The target is the sulfur carrier subunit of molybdopterin synthase from Staphylococcaceae, a small protein of molybdenum cofactor biosynthesis. Its sequence is: MEIKVFASIKEKIGSDTIDLFVGDSITVGELKNHIFVDYPELDGEVFQVAKNESFVKDDEVVTSEDTVALIPPVSGG

The binder is a nanobody with the starting sequence: QLQLVESGGGLVQAGGSMRLSCAASRNADIALMGWHRQAPGKQRELVAKIVDVGAYYADSVKGRFTISRDNTKNTVYLQMNSLKVEDTAVYYCAARLRGRKPAYWGQGTQVTVSS

The predicted pose of the binder on its target:
């Protein structure tokens, strides 16, 4: 599953996307667990998950047909 | 380009065992290897994957399937025991190189479990 990444996550990965080994459908909660399995360098990063430009909660499902993104918190500064 | 070649699929009776292999076409710095499967009319699902710190299994295969990796040959294996009819699917090998965006996928190998 291809996932768009921004800001601090994009900088750590060196790409604007990651490719996660989770199949074609997964809950957001399980997706978050797999991000740290597949990319341990992201351990400690904070982000929300967006599905088709809307934030989604852990019990919601995303698919490989959706546009999925990891949105780090906006700096207040 | 990296190519992944699956082997070991075929027909097996329920309760039987089968071992899948996936070999990379050249030596490469592979960060993650795994197996996915897709049954007819269903979405592709993760079966198992292996990283430096260990292995992950889908709940439907835990205790029955074992993933292992031979880094000297850039090869991943899937030992499938106690096979069930619902394990019938095309099994795809996948690998991701360290620091690279795209995953590489094999062409798939058919596993058919008969009752």
């Amino acid at each position: 599953m291809e996932i768009k990444v921004f800001a601090s996550i994009k900088e750590k990965i060196g790409s604007d996307t990651i490719d996660l080994f989770v199949g074609d459908s997964i809950t957001v909660g399980e997706l978050k667990n797999h991000i740290f399995v597949d990319y341990p360098e992201l351990d400690g990063e904070v982000f929300q998950v967006a599905k088709n430009e809307s934030f989604v909660k852990d019990d919601e499902v995303v698919t490989s047909e959706d546009t999925v993104a990891l949105i780090p918190p906006v700096s207040g500064g | 380009q990296l190519q992944l070649v699956e082997s070991g699929g075929g027909l097996v009776q329920a309760g039987g065992s089968m071992r899948l292999s996936c070999a990379a076409s050249r030596n490469a710095d592979i960060a993650l290897m795994g197996w996915h499967r897709q049954a007819p009319g269903k979405q592709r699902e993760l079966v198992a994957k292996i990283v430096d710190v260990g292995a992950y299994y889908a709940d439907s295969v835990k205790g029955r399937f074992t993933i292992s990796r031979d880094n000297t040959k850039n090869t991943v294996y899937l030992q499938m025991n106690s096979l069930k009819v619902e394990d019938t699917a095309v099994y795809y090998c996948a690998a991701r190189l360290r620091g690279r965006k795209p995953a590489y996928w094999g062409q798939g190998t058919q596993v058919t479990v008969s009752s």

The site on the target spans strand and loop residues from I13 to S25, including D19, F21 and D24, and a largely helical stretch from E30 to P40, including H34, V37, D38 and Y39. Numbering is sequential along each chain and follows no antibody scheme. All structures and binding outcomes described here are computed predictions, not measurements. Each step is compared with the reference, the best design so far, which is initially the starting nanobody.

The first step pairs L32->Y with G34->S in CDR1 and ranks far worse. In the reference, L32 rests against target F21 and D38, while G34 grazes F21. Both replacements are larger and may crowd that ring, but the variant has no reliable pose, and their effects cannot be separated.

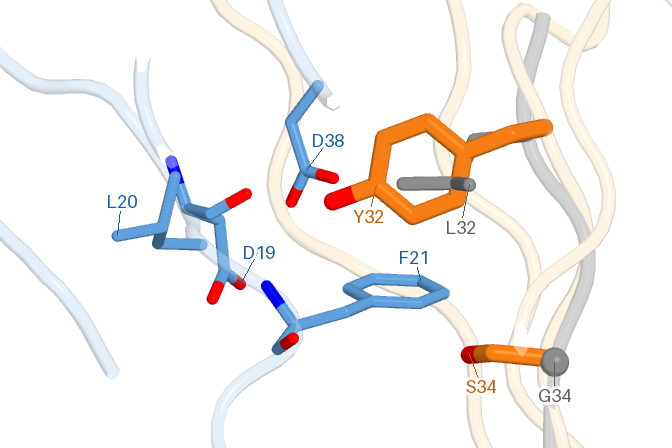
L32->Y and G34->S, overlaid on the reference pose, with old side chains in gray, new ones in orange and target D19, L20, F21 and D38 in blue. The close-ups each come from a single predicted structure, whose polar contacts are dashed; the discussion ignores those that don't recur across predictions.

In CDR3, K101->Y with P102->H is predicted to weaken binding. K101 has no stable partner and P102 only brushes target D19, so lost contacts hardly explain the result. Removing proline may loosen the loop, although the variant's placement is too uncertain to tell.

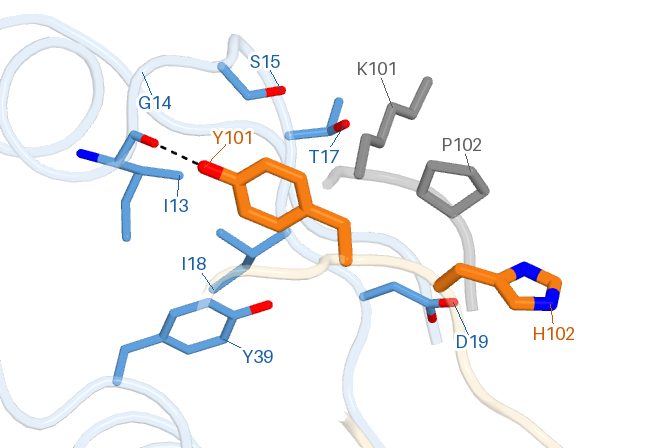
K101->Y and P102->H near target I13, S15, T17, D19 and Y39.

The calculation disfavors R96->F, also in CDR3. The arginine lies against target F21 and Y39 and hydrogen-bonds to Y39 and the D38 backbone. Phenylalanine cannot form these bonds, which may explain why no dependable pose emerges.

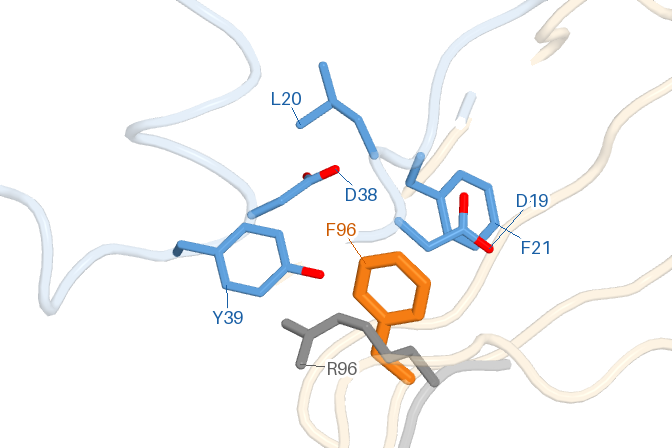
R96->F with target D19, F21, D38 and Y39.

K49->L in CDR2 ranks far worse. The lysine forms a salt bridge with target D38 and hydrogen bonds to target H34 and the F21 backbone, linking the helix and loop of the site. Leucine offers neither charge nor a side-chain donor, a likely reason the variant cannot be placed with confidence.

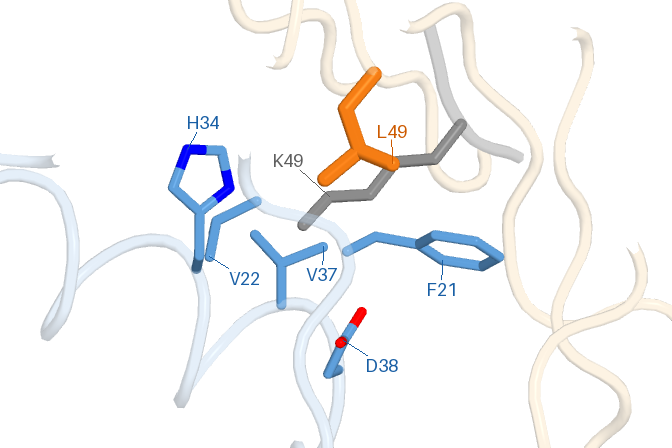
K49->L with target F21, H34 and D38.

A94->L, at the base of CDR3, is predicted to weaken binding greatly. The alanine methyl group sits against target F21. A branched leucine may fit poorly there, but without a trustworthy pose this does not establish a general limit on size.

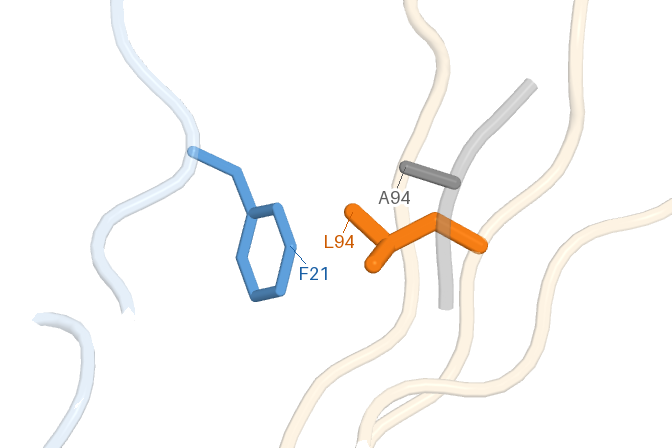
A94->L beside target F21.

Combining G34->S in CDR1 with Y56->L in CDR2 ranks worse. Y56 both leans on target H34 and hydrogen-bonds to it, and leucine lacks the ring and hydroxyl for this pairing. Serine again adds bulk near target F21. Either change could be responsible, and the new contacts are uncertain.

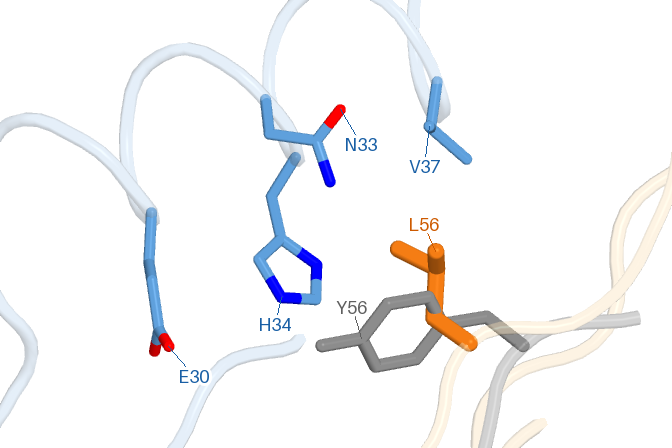
Y56->L with target E30, N33, H34 and V37.

M33->V in CDR1 leaves the ranking essentially unchanged and is not retained. Both residues make only glancing contact with target F21, suggesting that this side chain contributes little to the interface.

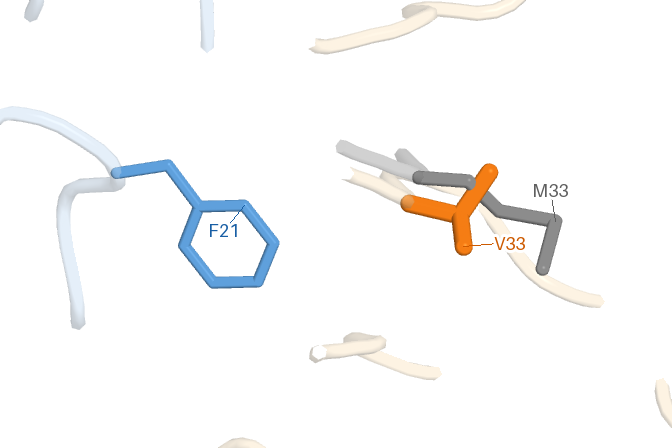
M33->V near target F21.

K49->R in CDR2 is strongly disfavored by the calculation. The positive charge is preserved, yet no convincing pose remains. The lysine's compact amino group probably fits among target F21, H34 and D38 in a way that the broad, flat guanidinium group cannot.

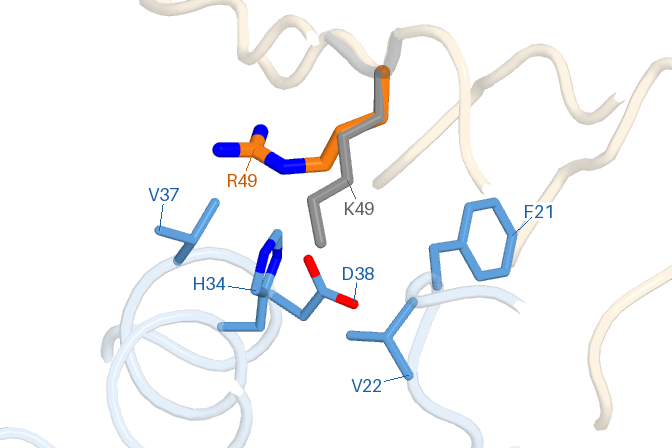
K49->R, overlaid on the reference pose, with target F21, H34 and D38.

Together, Y56->W in CDR2 and A103->E in CDR3 rank far worse. Tryptophan removes the hydroxyl available to target H34. A103 touches target F21 and bonds through its backbone to target D19, so glutamate could bring like charges together. The variant's pose is unresolved, and neither explanation is tested separately.

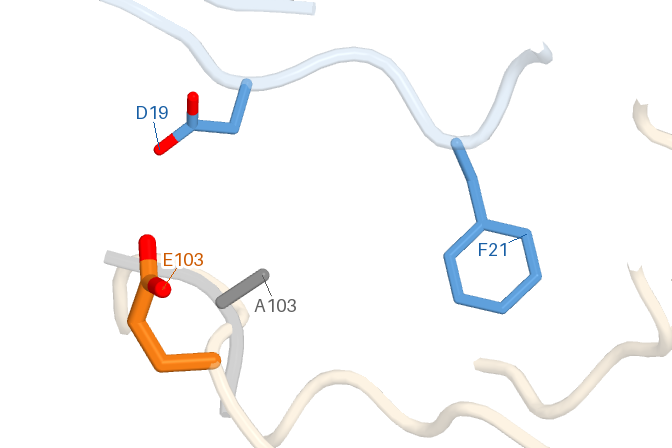
A103->E with target D19 and F21.

G34->D alone is predicted to weaken binding sharply. This CDR1 glycine lies at the edge of target F21, where aspartate would add both bulk and charge beside a nonpolar ring. Although the variant has no reliable pose, the result suggests that glycine serves by leaving room.

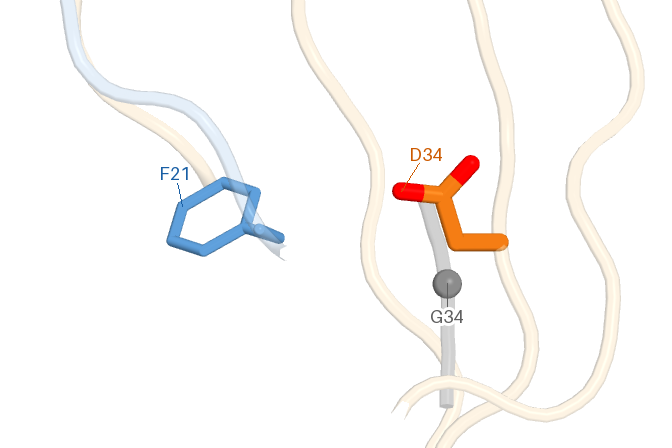
G34->D beside target F21.

R100->G with K101->T in CDR3 ranks better. Neither original residue holds a lasting contact, whereas G100 forms a backbone-to-backbone hydrogen bond with target D19 and another bond from its backbone to target Y39. T101 lightly touches target S15, T17 and D19, and binder framework residue H36 gains a hydrogen bond to the target V22 backbone. Glycine's flexibility may let the loop settle along the target strand, though the step does not isolate it. Both changes enter the reference.

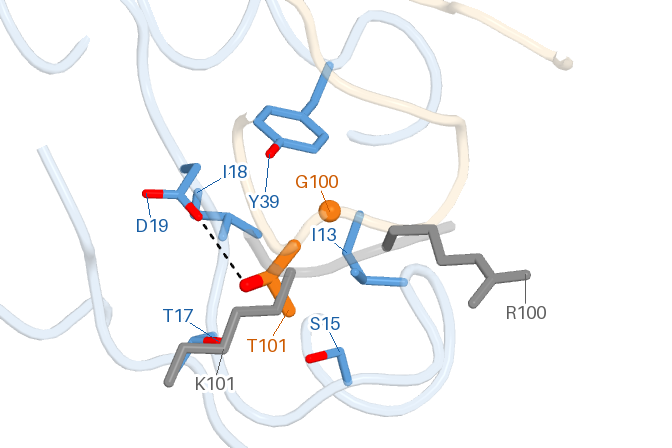
R100->G and K101->T, with the old binder overlaid on the new pose, near target S15, T17, D19 and Y39.

At the same positions, G100->E with T101->Y is disfavored. Y101 gains packing against target I13 and Y39, as does binder V51 against target V37. However, position 100 loses its hydrogen bonds, binder H36 loses its bond to target V22, and binder R44 loses its backbone bonds to target D24. The added packing apparently does not repay these losses, and the reference keeps G100 and T101.

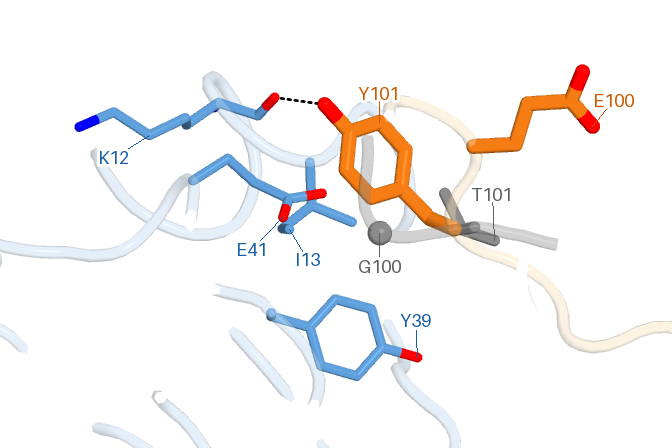
G100->E and T101->Y, with the old binder overlaid on the new pose, near target K12, I13, Y39 and E41.

G34->A in CDR1 with G100->R in CDR3 ranks far worse. Arginine puts the backbone bonds to target D19 and Y39 at risk, while alanine adds a methyl group near target F21. No confident placement is found. Because the starting design adopts a pose with R100, alanine is a plausible contributor, though it is not tested alone.

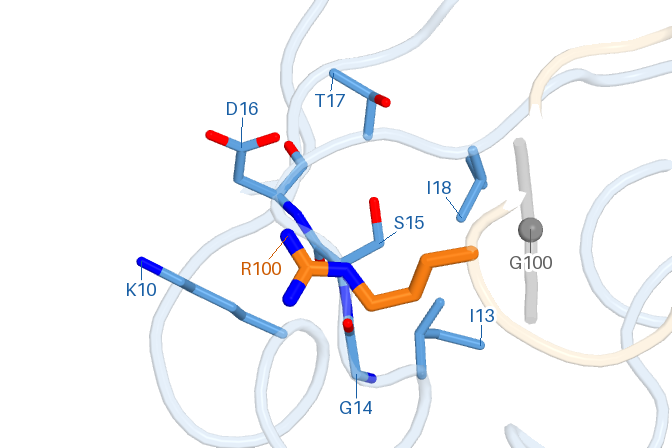
G100->R, overlaid on the reference pose, near target I13, S15, T17 and I18.

The calculation strongly disfavors Y56->R in CDR2 with R96->H in CDR3. The first removes the aromatic partner of target H34. The second shortens a side chain that, in this reference, reaches target D19, F21, D38 and Y39. Both could loosen the hold on the helical side of the site, but the variant's contacts cannot be assigned.

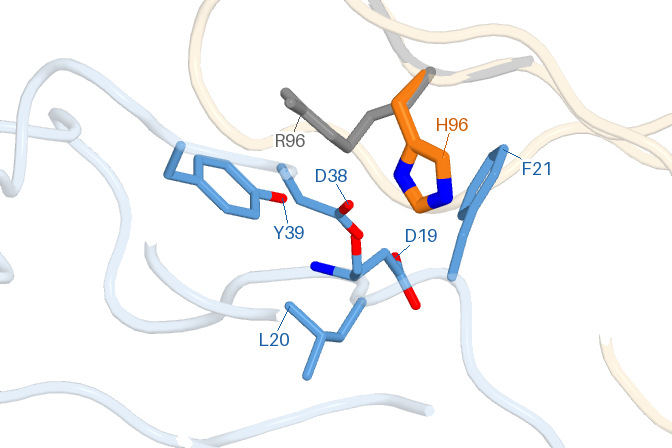
R96->H, overlaid on the reference pose, with target D19, F21, D38 and Y39.

V51->N in CDR2 is predicted to strengthen binding greatly. Valine scarcely reaches target V37, whereas asparagine hydrogen-bonds to its backbone. Carbonyl groups near a helix end often lack partners, which may be why an amide suits this spot. Elsewhere, binder V53 now meets target P40, and binder T101 gains a hydrogen bond to target T17. This variant becomes the reference.

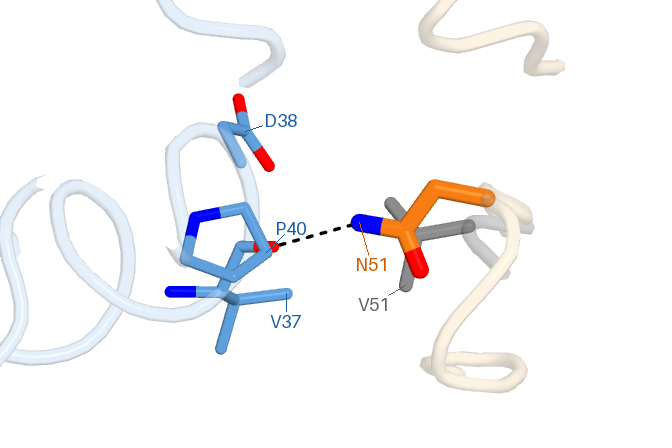
V51->N with target V37, D38 and P40.

A94->R with G100->R, both in CDR3, ranks about the same and is not carried forward. R94 keeps contact with target F21 and adds a salt bridge to D19 and a hydrogen bond to the L20 backbone. Meanwhile, R100 gives up the glycine's bonds, and binder A103 no longer packs against target D19. Gains and losses may cancel. Since arginine is accommodated here, size alone is unlikely to explain the earlier result for leucine at position 94.

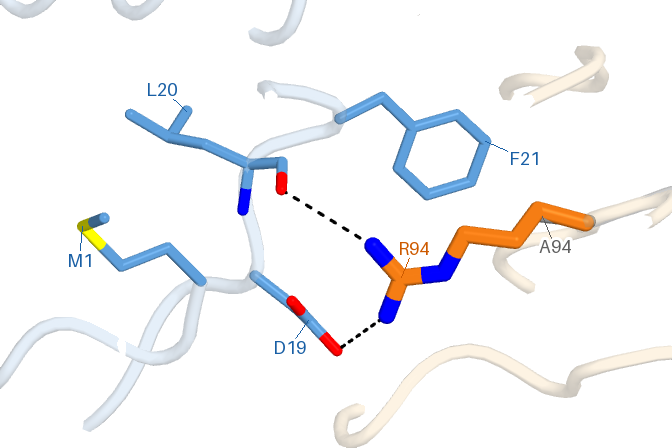
A94->R with target M1, D19, L20 and F21.

The best design overall carries R100->G, K101->T and V51->N. It ranks far better than the start, and its interface is predicted with moderate confidence. Its sequence is: QLQLVESGGGLVQAGGSMRLSCAASRNADIALMGWHRQAPGKQRELVAKINDVGAYYADSVKGRFTISRDNTKNTVYLQMNSLKVEDTAVYYCAARLRGGTPAYWGQGTQVTVSS

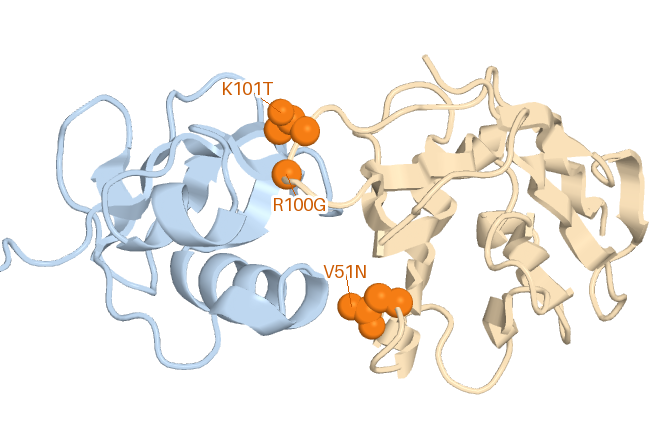
The final complex, with the target in pale blue, the binder in pale orange and side chains that differ from the start as orange spheres.

The predictions favor a binder that surrounds target F21 with close packing and secures it with well-placed hydrogen bonds. Binder L32, H36, L46, A94 and A103 supply packing, with glycine preferred at position 34. The helical side of the site calls for lysine at binder position 49, asparagine at 51, arginine at 96 and probably tyrosine at 56, which is only ever changed alongside another residue. Along the target's strand and loop, the favored design uses backbone bonds from R44 to target D24 and from G100 and A103 to target D19, with a small hydroxyl side chain at 101 reaching target T17.

The calculations argue against adding a side chain at binder position 34, replacing K49 even with arginine, placing leucine at 94, or trading hydrogen bonds for aromatic bulk in CDR3. Acidic residues facing target D19 are also suspect, although that evidence comes only from paired changes.